Side-chain substitutions in a minibinder against leucine-responsive regulatory protein

Target, leucine-responsive regulatory protein from Bacteroidota (possibly one domain of it): MELDGIDLKLLRLLQQDASLSNKELSFELNKSIAAVHERVKKLKRLGYIKKTVAILDRHKIGIGLISFSQVFLKAHTFEVLNEFEKEVAKFPEVMECYQMAGSYDFMLRIATKDMDAYHIFLRHKLAVLPQVNTVQTYFVLSETKSETAYPL

Starting binder, 70 residues: MMEFLERKGAVLIEVKVTKDERTEKYVYAEDDPDDDDPGGKRYLFYEAYAVYDMKGNLLSFVMDTKIEFN

Computed backbone of the complex, before any changes:
């Protein structure tokens, strides 16, 4: 099934505010509520809309530090890479984990309360993994833009 | 970041000043908290690089962590 212009406009609107009702969407699109309902249902069924979640203000919930860690592993075999990925996936501090094509093996986006909490995570969880050789961490000083919406 | 390094007893080992920046290198070490290796005690060695502009504003803070045996 091919996306049409109305489907794309729906996706654009929902990426900005997923709390918009079918009535509100129908008004924006100049379509019936029923037509919008069926289109949103289709987009969810086909997997264009994966899930809906709340986006929190991290400072209000006490997550004061974002850091990016470049992880260098001891070896690059499938087993070593896979075992590292399995372990990292367990850590709630790790928001994102990317296998990199480059000089380091993985990039981690890490969220912690502060520098002390980061250091505890590094020392007790990350650096203790047997696959890890070196970790180089860059600490975020400011966030100008952090968007979930893809350009459509 | 400087308060954290001070609490760890990090030692300033290098200062590099260019026209536009001041870079400070700190080092410290701690034992591996989960080290059960009977062959020797593992250590975590940390190198921290703080880069400042000439007004003293922090431009960058990077920490390298390396695992070594005694």
């Amino acid at each position: 099934m091919e996306l049409d212009g109305i489907d794309l406009k729906l996706l654009r609107l929902l990426q900005q505010d997923a709390s918009l009702s079918n009535k509100e969407l129908s008004f924006e699109l100049n379509k019936s509520i029923a037509a919008v309902h069926e289109r949103v249902k289709k987009l969810k069924r086909l997997g264009y809309i994966k899930k809906t979640v709340a986006i929190l203000d991290r400072h209000k919930i006490g997550i004061g530090l974002i850091s990016f860690s470049q992880v260098f592993l001891k070896a690059h075999t499938f087993e070593v890479l896979n075992e590292f990925e399995k372990e990292v996936a367990k850590f709630p501090e790790v928001m994102e984990c990317y296998q990199m094509a480059g000089s380091y093996d993985f990039m981690l986006r890490i969220a912690t309360k502060d520098m002390d909490a980061y250091h505890i995570f590094l020392r007790h969880k990350l650096a203790v993994l047997p696959q890890v050789n070196t970790v180089q961490t860059y600490f975020v000083l400011s966030e100008t833009k952090s968007e979930t919406a893809y350009p459509l | 970041m400087m308060e954290f390094l001070e609490r760890k007893g990090a030692v300033l080992i290098e200062v590099k000043v260019t026209k536009d920046e001041r870079t400070e290198k700190y080092v410290y070490a701690e034992d591996d908290p989960d080290d059960d290796d009977p062959g020797g005690k593992r250590y975590l060695f940390y190198e921290a690089y703080a880069v400042y502009d000439m007004k003293g504003n922090l431009l960058s803070f990077v920490m390298d962590t390396k695992i070594e045996f005694n």

The site has a strand side and a helical side. The binder's fourth strand pairs with the target strand carrying V135 to F139, while its first helix and middle strands cover the target's helical surface from M115 to V128. All structures and binding effects described here come from computation, and none has been measured. Every substitution is in the binder, and the starting design serves as the first lead.

Round 1 combines Y28E and D64N. Y28, in the second strand, lies against target H119 and hydrogen-bonds to it, and D64, in the fourth, does the same with target Q136. Predicted affinity is about the same, and the lead stays. N64 keeps both interactions. E28 loses hold of H119, but binder Y46 picks up a hydrogen bond there, which may compensate.

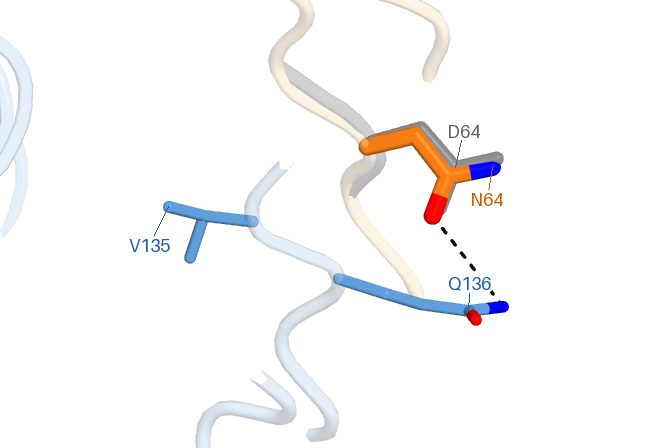
D64N beside target V135 and Q136, with the old side chain in gray, the new one in orange and target residues in blue. In every panel, a dashed line is a polar contact in that particular model; a bond that most other predictions lack is treated as absent in the text.

Round 2 makes F61I and D64L in the fourth strand, where F61 meets target F139 through both backbone and side chain, and D64 bonds to target Q136. The variant is predicted to bind about as tightly and is not kept. I61 preserves the F139 contacts, and L64 trades the hydrogen bond for nonpolar contact with target T134 and Q136, so that bond looks replaceable.

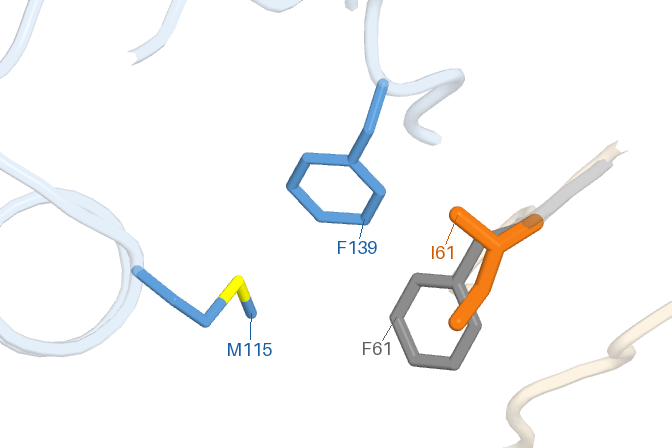
F61I with target M115 and F139.

Round 3 tries M63T. This fourth-strand methionine rests on target M115 and F139, with its backbone paired to T137. Predicted affinity is far lower, and no reliable bound arrangement emerges. Threonine is probably too short and polar to fill this hydrophobic patch.

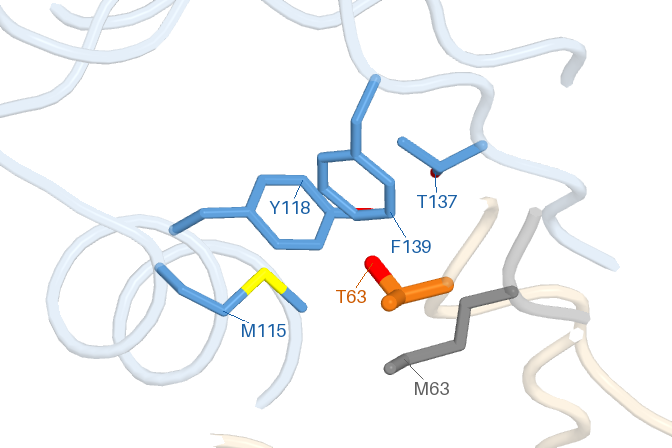
M63T laid onto the earlier design's pose, near target M115, Y118, T137 and F139.

Round 4 puts F4Y and K8N in the first helix. F4 sits against target M115, D116 and H119, and K8 against H119. Predicted affinity hardly moves, so the lead is unchanged. Y4 retains M115 and H119, while N8 only grazes H119 and binder Y28 lets go of it. Keeping an aromatic ring at position 4 may be enough.

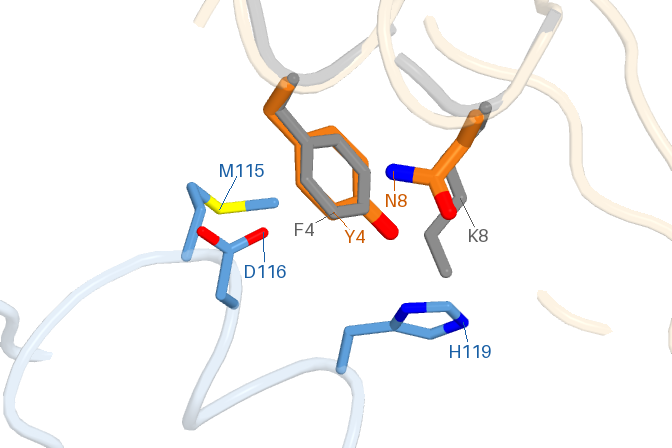
F4Y and K8N with target M115, D116 and H119.

Round 5 makes D35P at a loop position with no lasting target contact. The variant is predicted to bind more tightly and becomes the current lead. P35 settles on target V128 in place of binder D34, and binder I67 gains contact with target A127 and a backbone hydrogen bond to N133. Proline plausibly offers the valine a nonpolar partner and stiffens the loop, outweighing contacts lost at target R123 and H124.

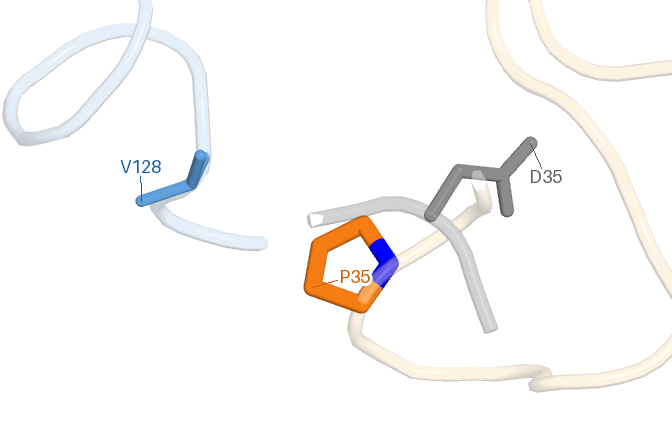
D35P with target V128.

Round 6 tests L58V, at a loop residue that just brushes target L141. This is expected to be a weaker binder and is set aside. V58 brushes L141 too. Binder M1 loses target M115 while other contacts form, so the contacts give no clear explanation.

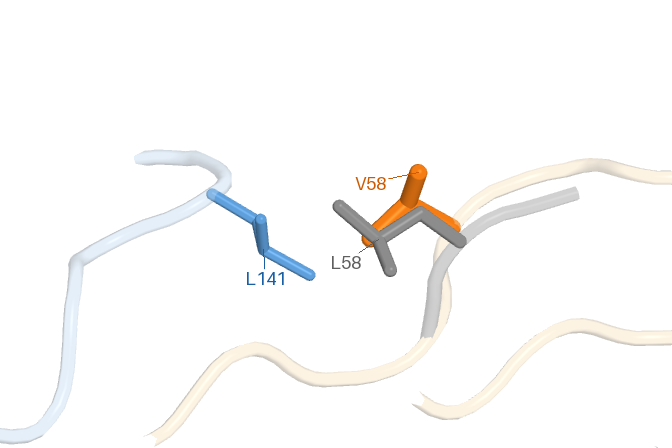
L58V with target L141.

Round 7 pairs R7H with V62H. R7, in the helix, forms a salt bridge with target D116, and V62, in the fourth strand, lies across target Q136 and Y138. The variant is predicted to bind far more weakly. H7 makes no persistent contact, and H62 keeps only Y138. The lost charge pair, a poorer fit along the strand or both could be responsible.

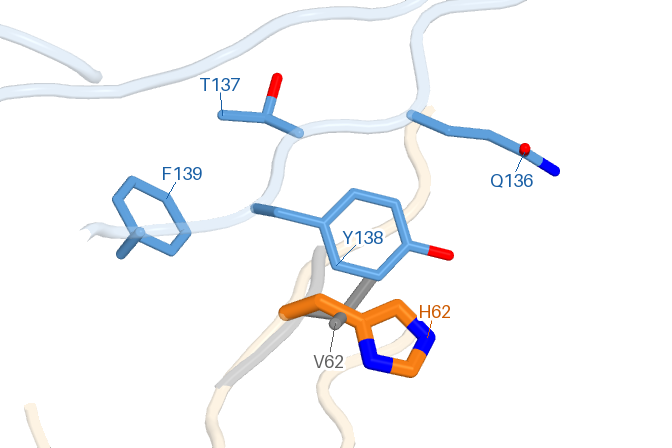
V62H with target Q136, T137, Y138 and F139.

Round 8 makes F61L. In the current lead, F61 reaches target M115 as well as F139. Predicted affinity is essentially unchanged, and F61 stays. L61 gives up M115 but holds both F139 interactions, suggesting that aromaticity is not required here.

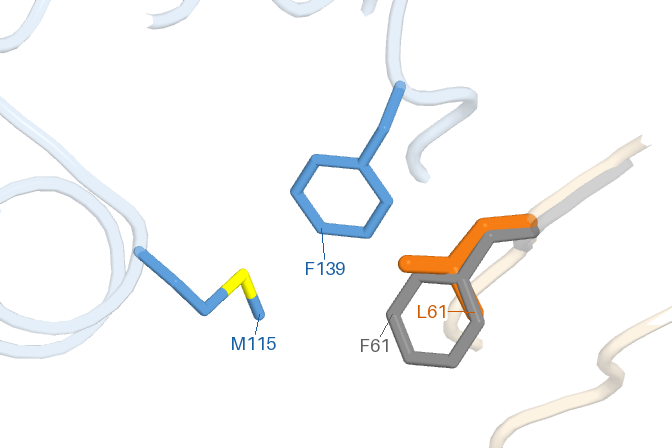
F61L with target M115 and F139.

Round 9 changes the loop with P35D and P38G. P35 covers target V128, while P38 has no regular partner on the target. Predicted affinity is lower. Neither new residue engages the target. Losing the V128 contact fits round 5, though glycine may also loosen the loop.

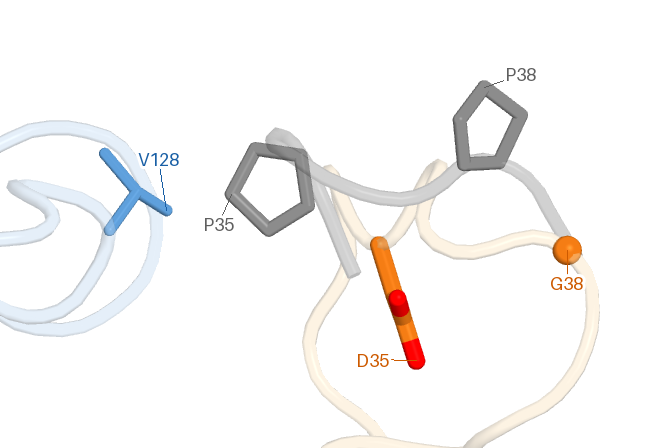
P35D and P38G with target V128.

Round 10 tests F61I alone, replacing the ring that touches target M115 and F139. The variant is predicted to bind more weakly. I61 keeps F139 and loses M115, but so did leucine, so that loss is not a sufficient reason. Branching next to the backbone may fit less well, a cost that D64L or the different lead could have masked in round 2.

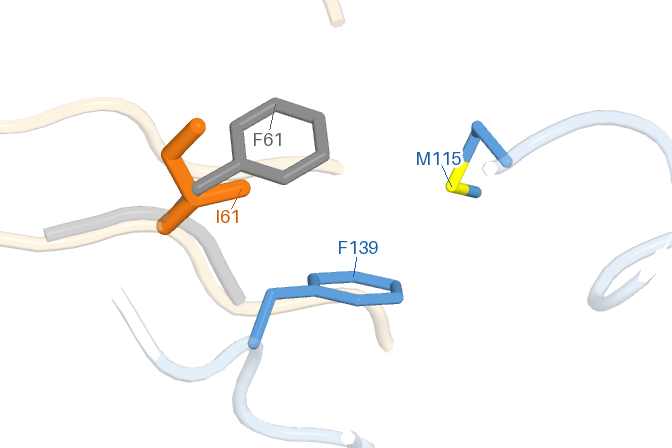
F61I beside target M115 and F139.

Round 11 combines P35D and D64N, at residues touching target V128 and Q136 respectively. Predicted affinity is about level, and the current lead stands. D35 leaves V128, and N64 only skims target V135 and Q136. Rounds 5 and 9 would suggest a penalty for removing P35, and the contacts do not explain its absence.

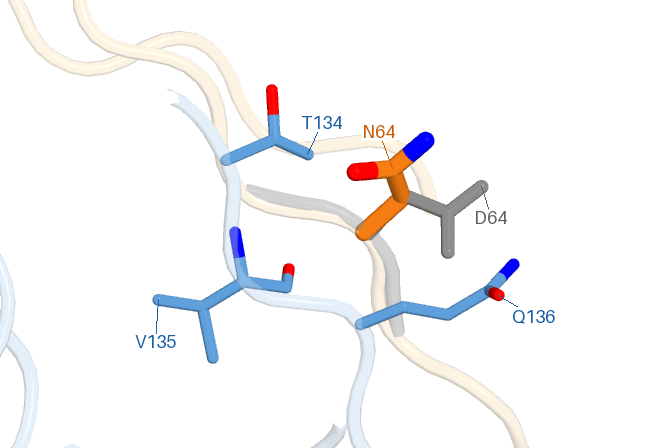
D64N with target T134, V135 and Q136.

Round 12 makes F4I, replacing the helix ring that spans target M115, D116 and H119. This is expected to be a far weaker binder, and it cannot be placed on the target with confidence. Since tyrosine was tolerated, the position seems to need a broad, flat ring beyond simple hydrophobicity.

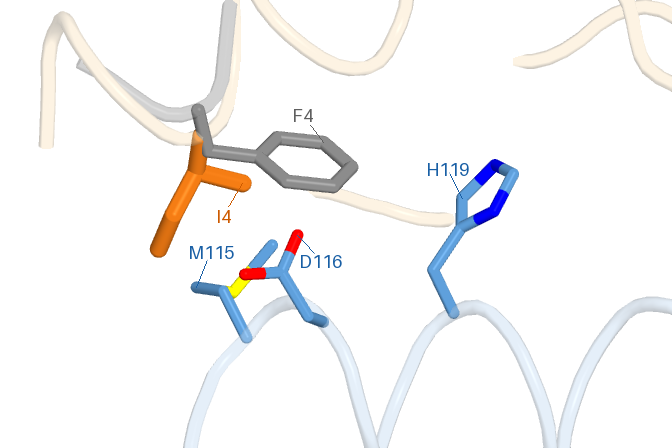
F4I laid onto the earlier design's pose, near target M115, D116 and H119.

Round 13 tries D36H in the loop, where D36 makes only glancing contact with target P130. Predicted affinity is higher, and this becomes the current lead, carrying P35 and H36. H36 leans on P130 and hydrogen-bonds to the backbone of target V128. The likely advantage is a ring that can both cover proline and donate a hydrogen bond, which aspartate cannot do.

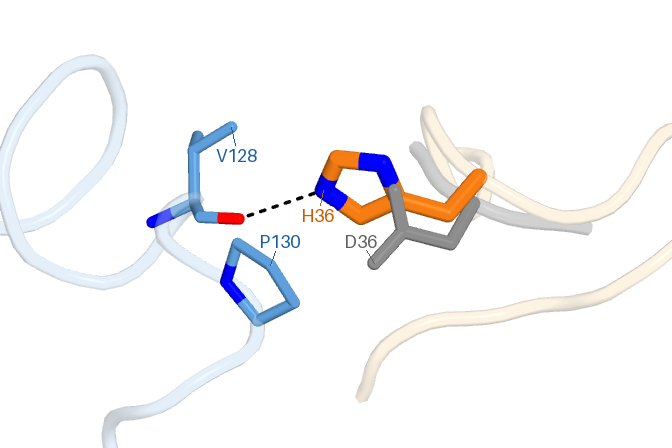
D36H with target V128 and P130.

Round 14 makes E30D in the second strand. E30 hydrogen-bonds to target H119 and forms a salt bridge with target R123. The variant is expected to be a comparable binder and is not carried forward. The shorter D30 loses H119 but keeps the salt bridge, and binder R42 gains a hydrogen bond to the backbone of target A127, perhaps an even exchange.

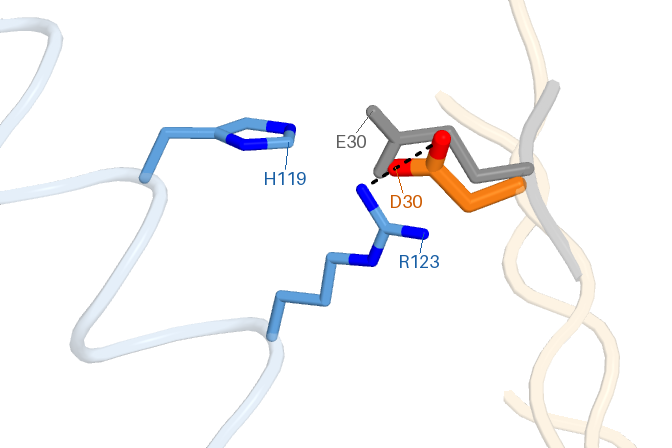
E30D with target H119 and R123.

Round 15 tests I67N. I67, in the fourth strand, contacts target A127 and pairs its backbone with N133. Predicted affinity is far lower, with no dependable model of the complex. A polar amide probably cannot supply the hydrophobic contact that holds down this end of the strand.

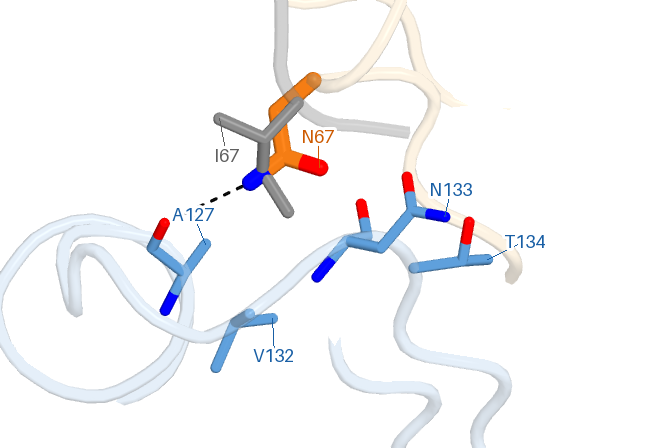
I67N with target A127, V132, N133 and T134.

Round 16 combines D32E and I67V. D32, in the second strand, forms a salt bridge with target R123, and I67 meets target A127 and N133. The variant is predicted to bind more weakly. Both new residues keep those contacts, though binder E30 loses its bond to target H119. Valine may fill less space or the longer acid may disturb its neighbors, and the two effects cannot be separated.

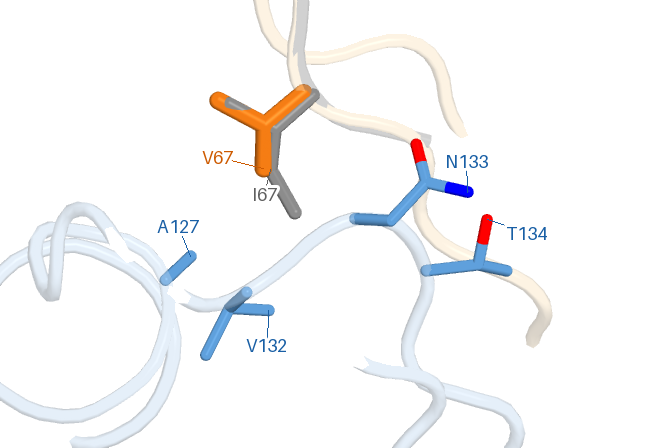
I67V with target A127, V132, N133 and T134.

Round 17 makes F4K and T65N. F4 covers target M115, D116 and H119, and T65, in the fourth strand, touches target L122 and pairs with the V135 backbone. This is expected to be a much weaker binder, and its placement is uncertain. Losing the ring fits round 12, but asparagine, which favors strands less than threonine, may contribute.

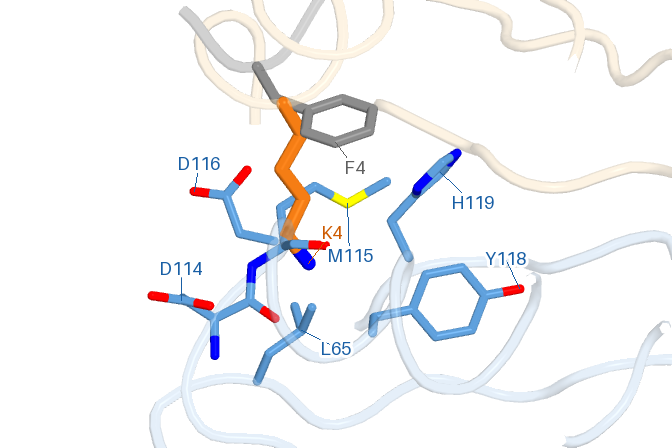
F4K laid onto the earlier design's pose, with target residues including M115, D116, Y118 and H119.

Round 18 pairs Y28F and E30D in the second strand. Both old residues hydrogen-bond to target H119, and E30 also bridges to target R123. The variant is predicted to bind more tightly and becomes the current lead. F28 scarcely reaches H119, D30 holds both H119 and R123, and binder K8 now bonds to H119 and no longer crowds the like-charged R123. E30D alone was neutral on the same lead, so removing the tyrosine hydroxyl, by itself or together with the shorter acid, probably allows a better polar arrangement.

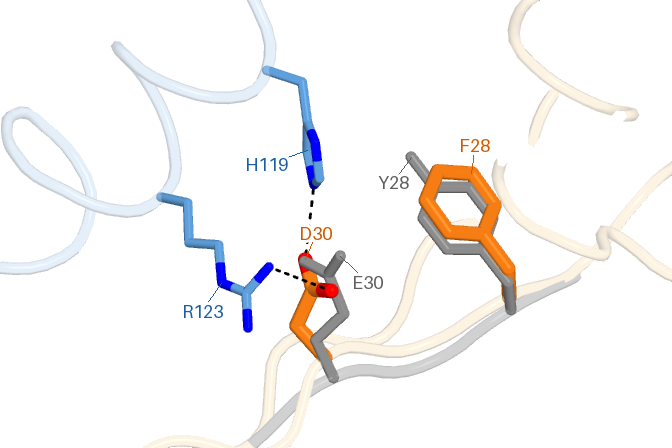
Y28F and E30D with target H119 and R123.

The best design overall carries Y28F, E30D, D35P and D36H. It is predicted to bind far more tightly than the start, with a confidently modelled interface.

Final binder: MMEFLERKGAVLIEVKVTKDERTEKYVFADDDPDPHDPGGKRYLFYEAYAVYDMKGNLLSFVMDTKIEFN

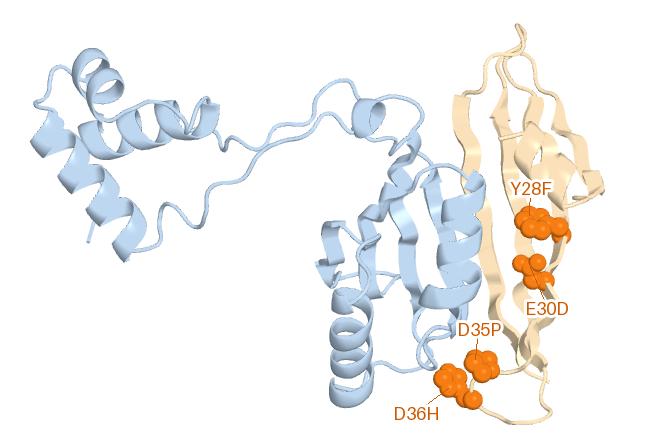
The whole final complex, with the target in pale blue, the binder in pale orange and side chains that differ from the start as orange spheres.

Against this target, the predictions favor a binder strand paired along target N133 to F139 and backed by hydrophobic side chains: phenylalanine or leucine at binder position 61, methionine at 63 and isoleucine at 67. Position 64 appears more tolerant. On the helical side they favor an aromatic ring at binder position 4, and proline at 35 with histidine at 36 to cover target V128 and P130. The preferred design also has acids at 30 and 32 facing target R123, with phenylalanine at 28 accompanying the shorter acid at 30.

The predictions most strongly disfavor isoleucine in place of the ring at 4 and small polar residues at 63 or 67. They also count against valine at 58 and, as a single change, isoleucine at 61. Binder R7, V62 and T65 are safest left in place, although each was changed only alongside another residue.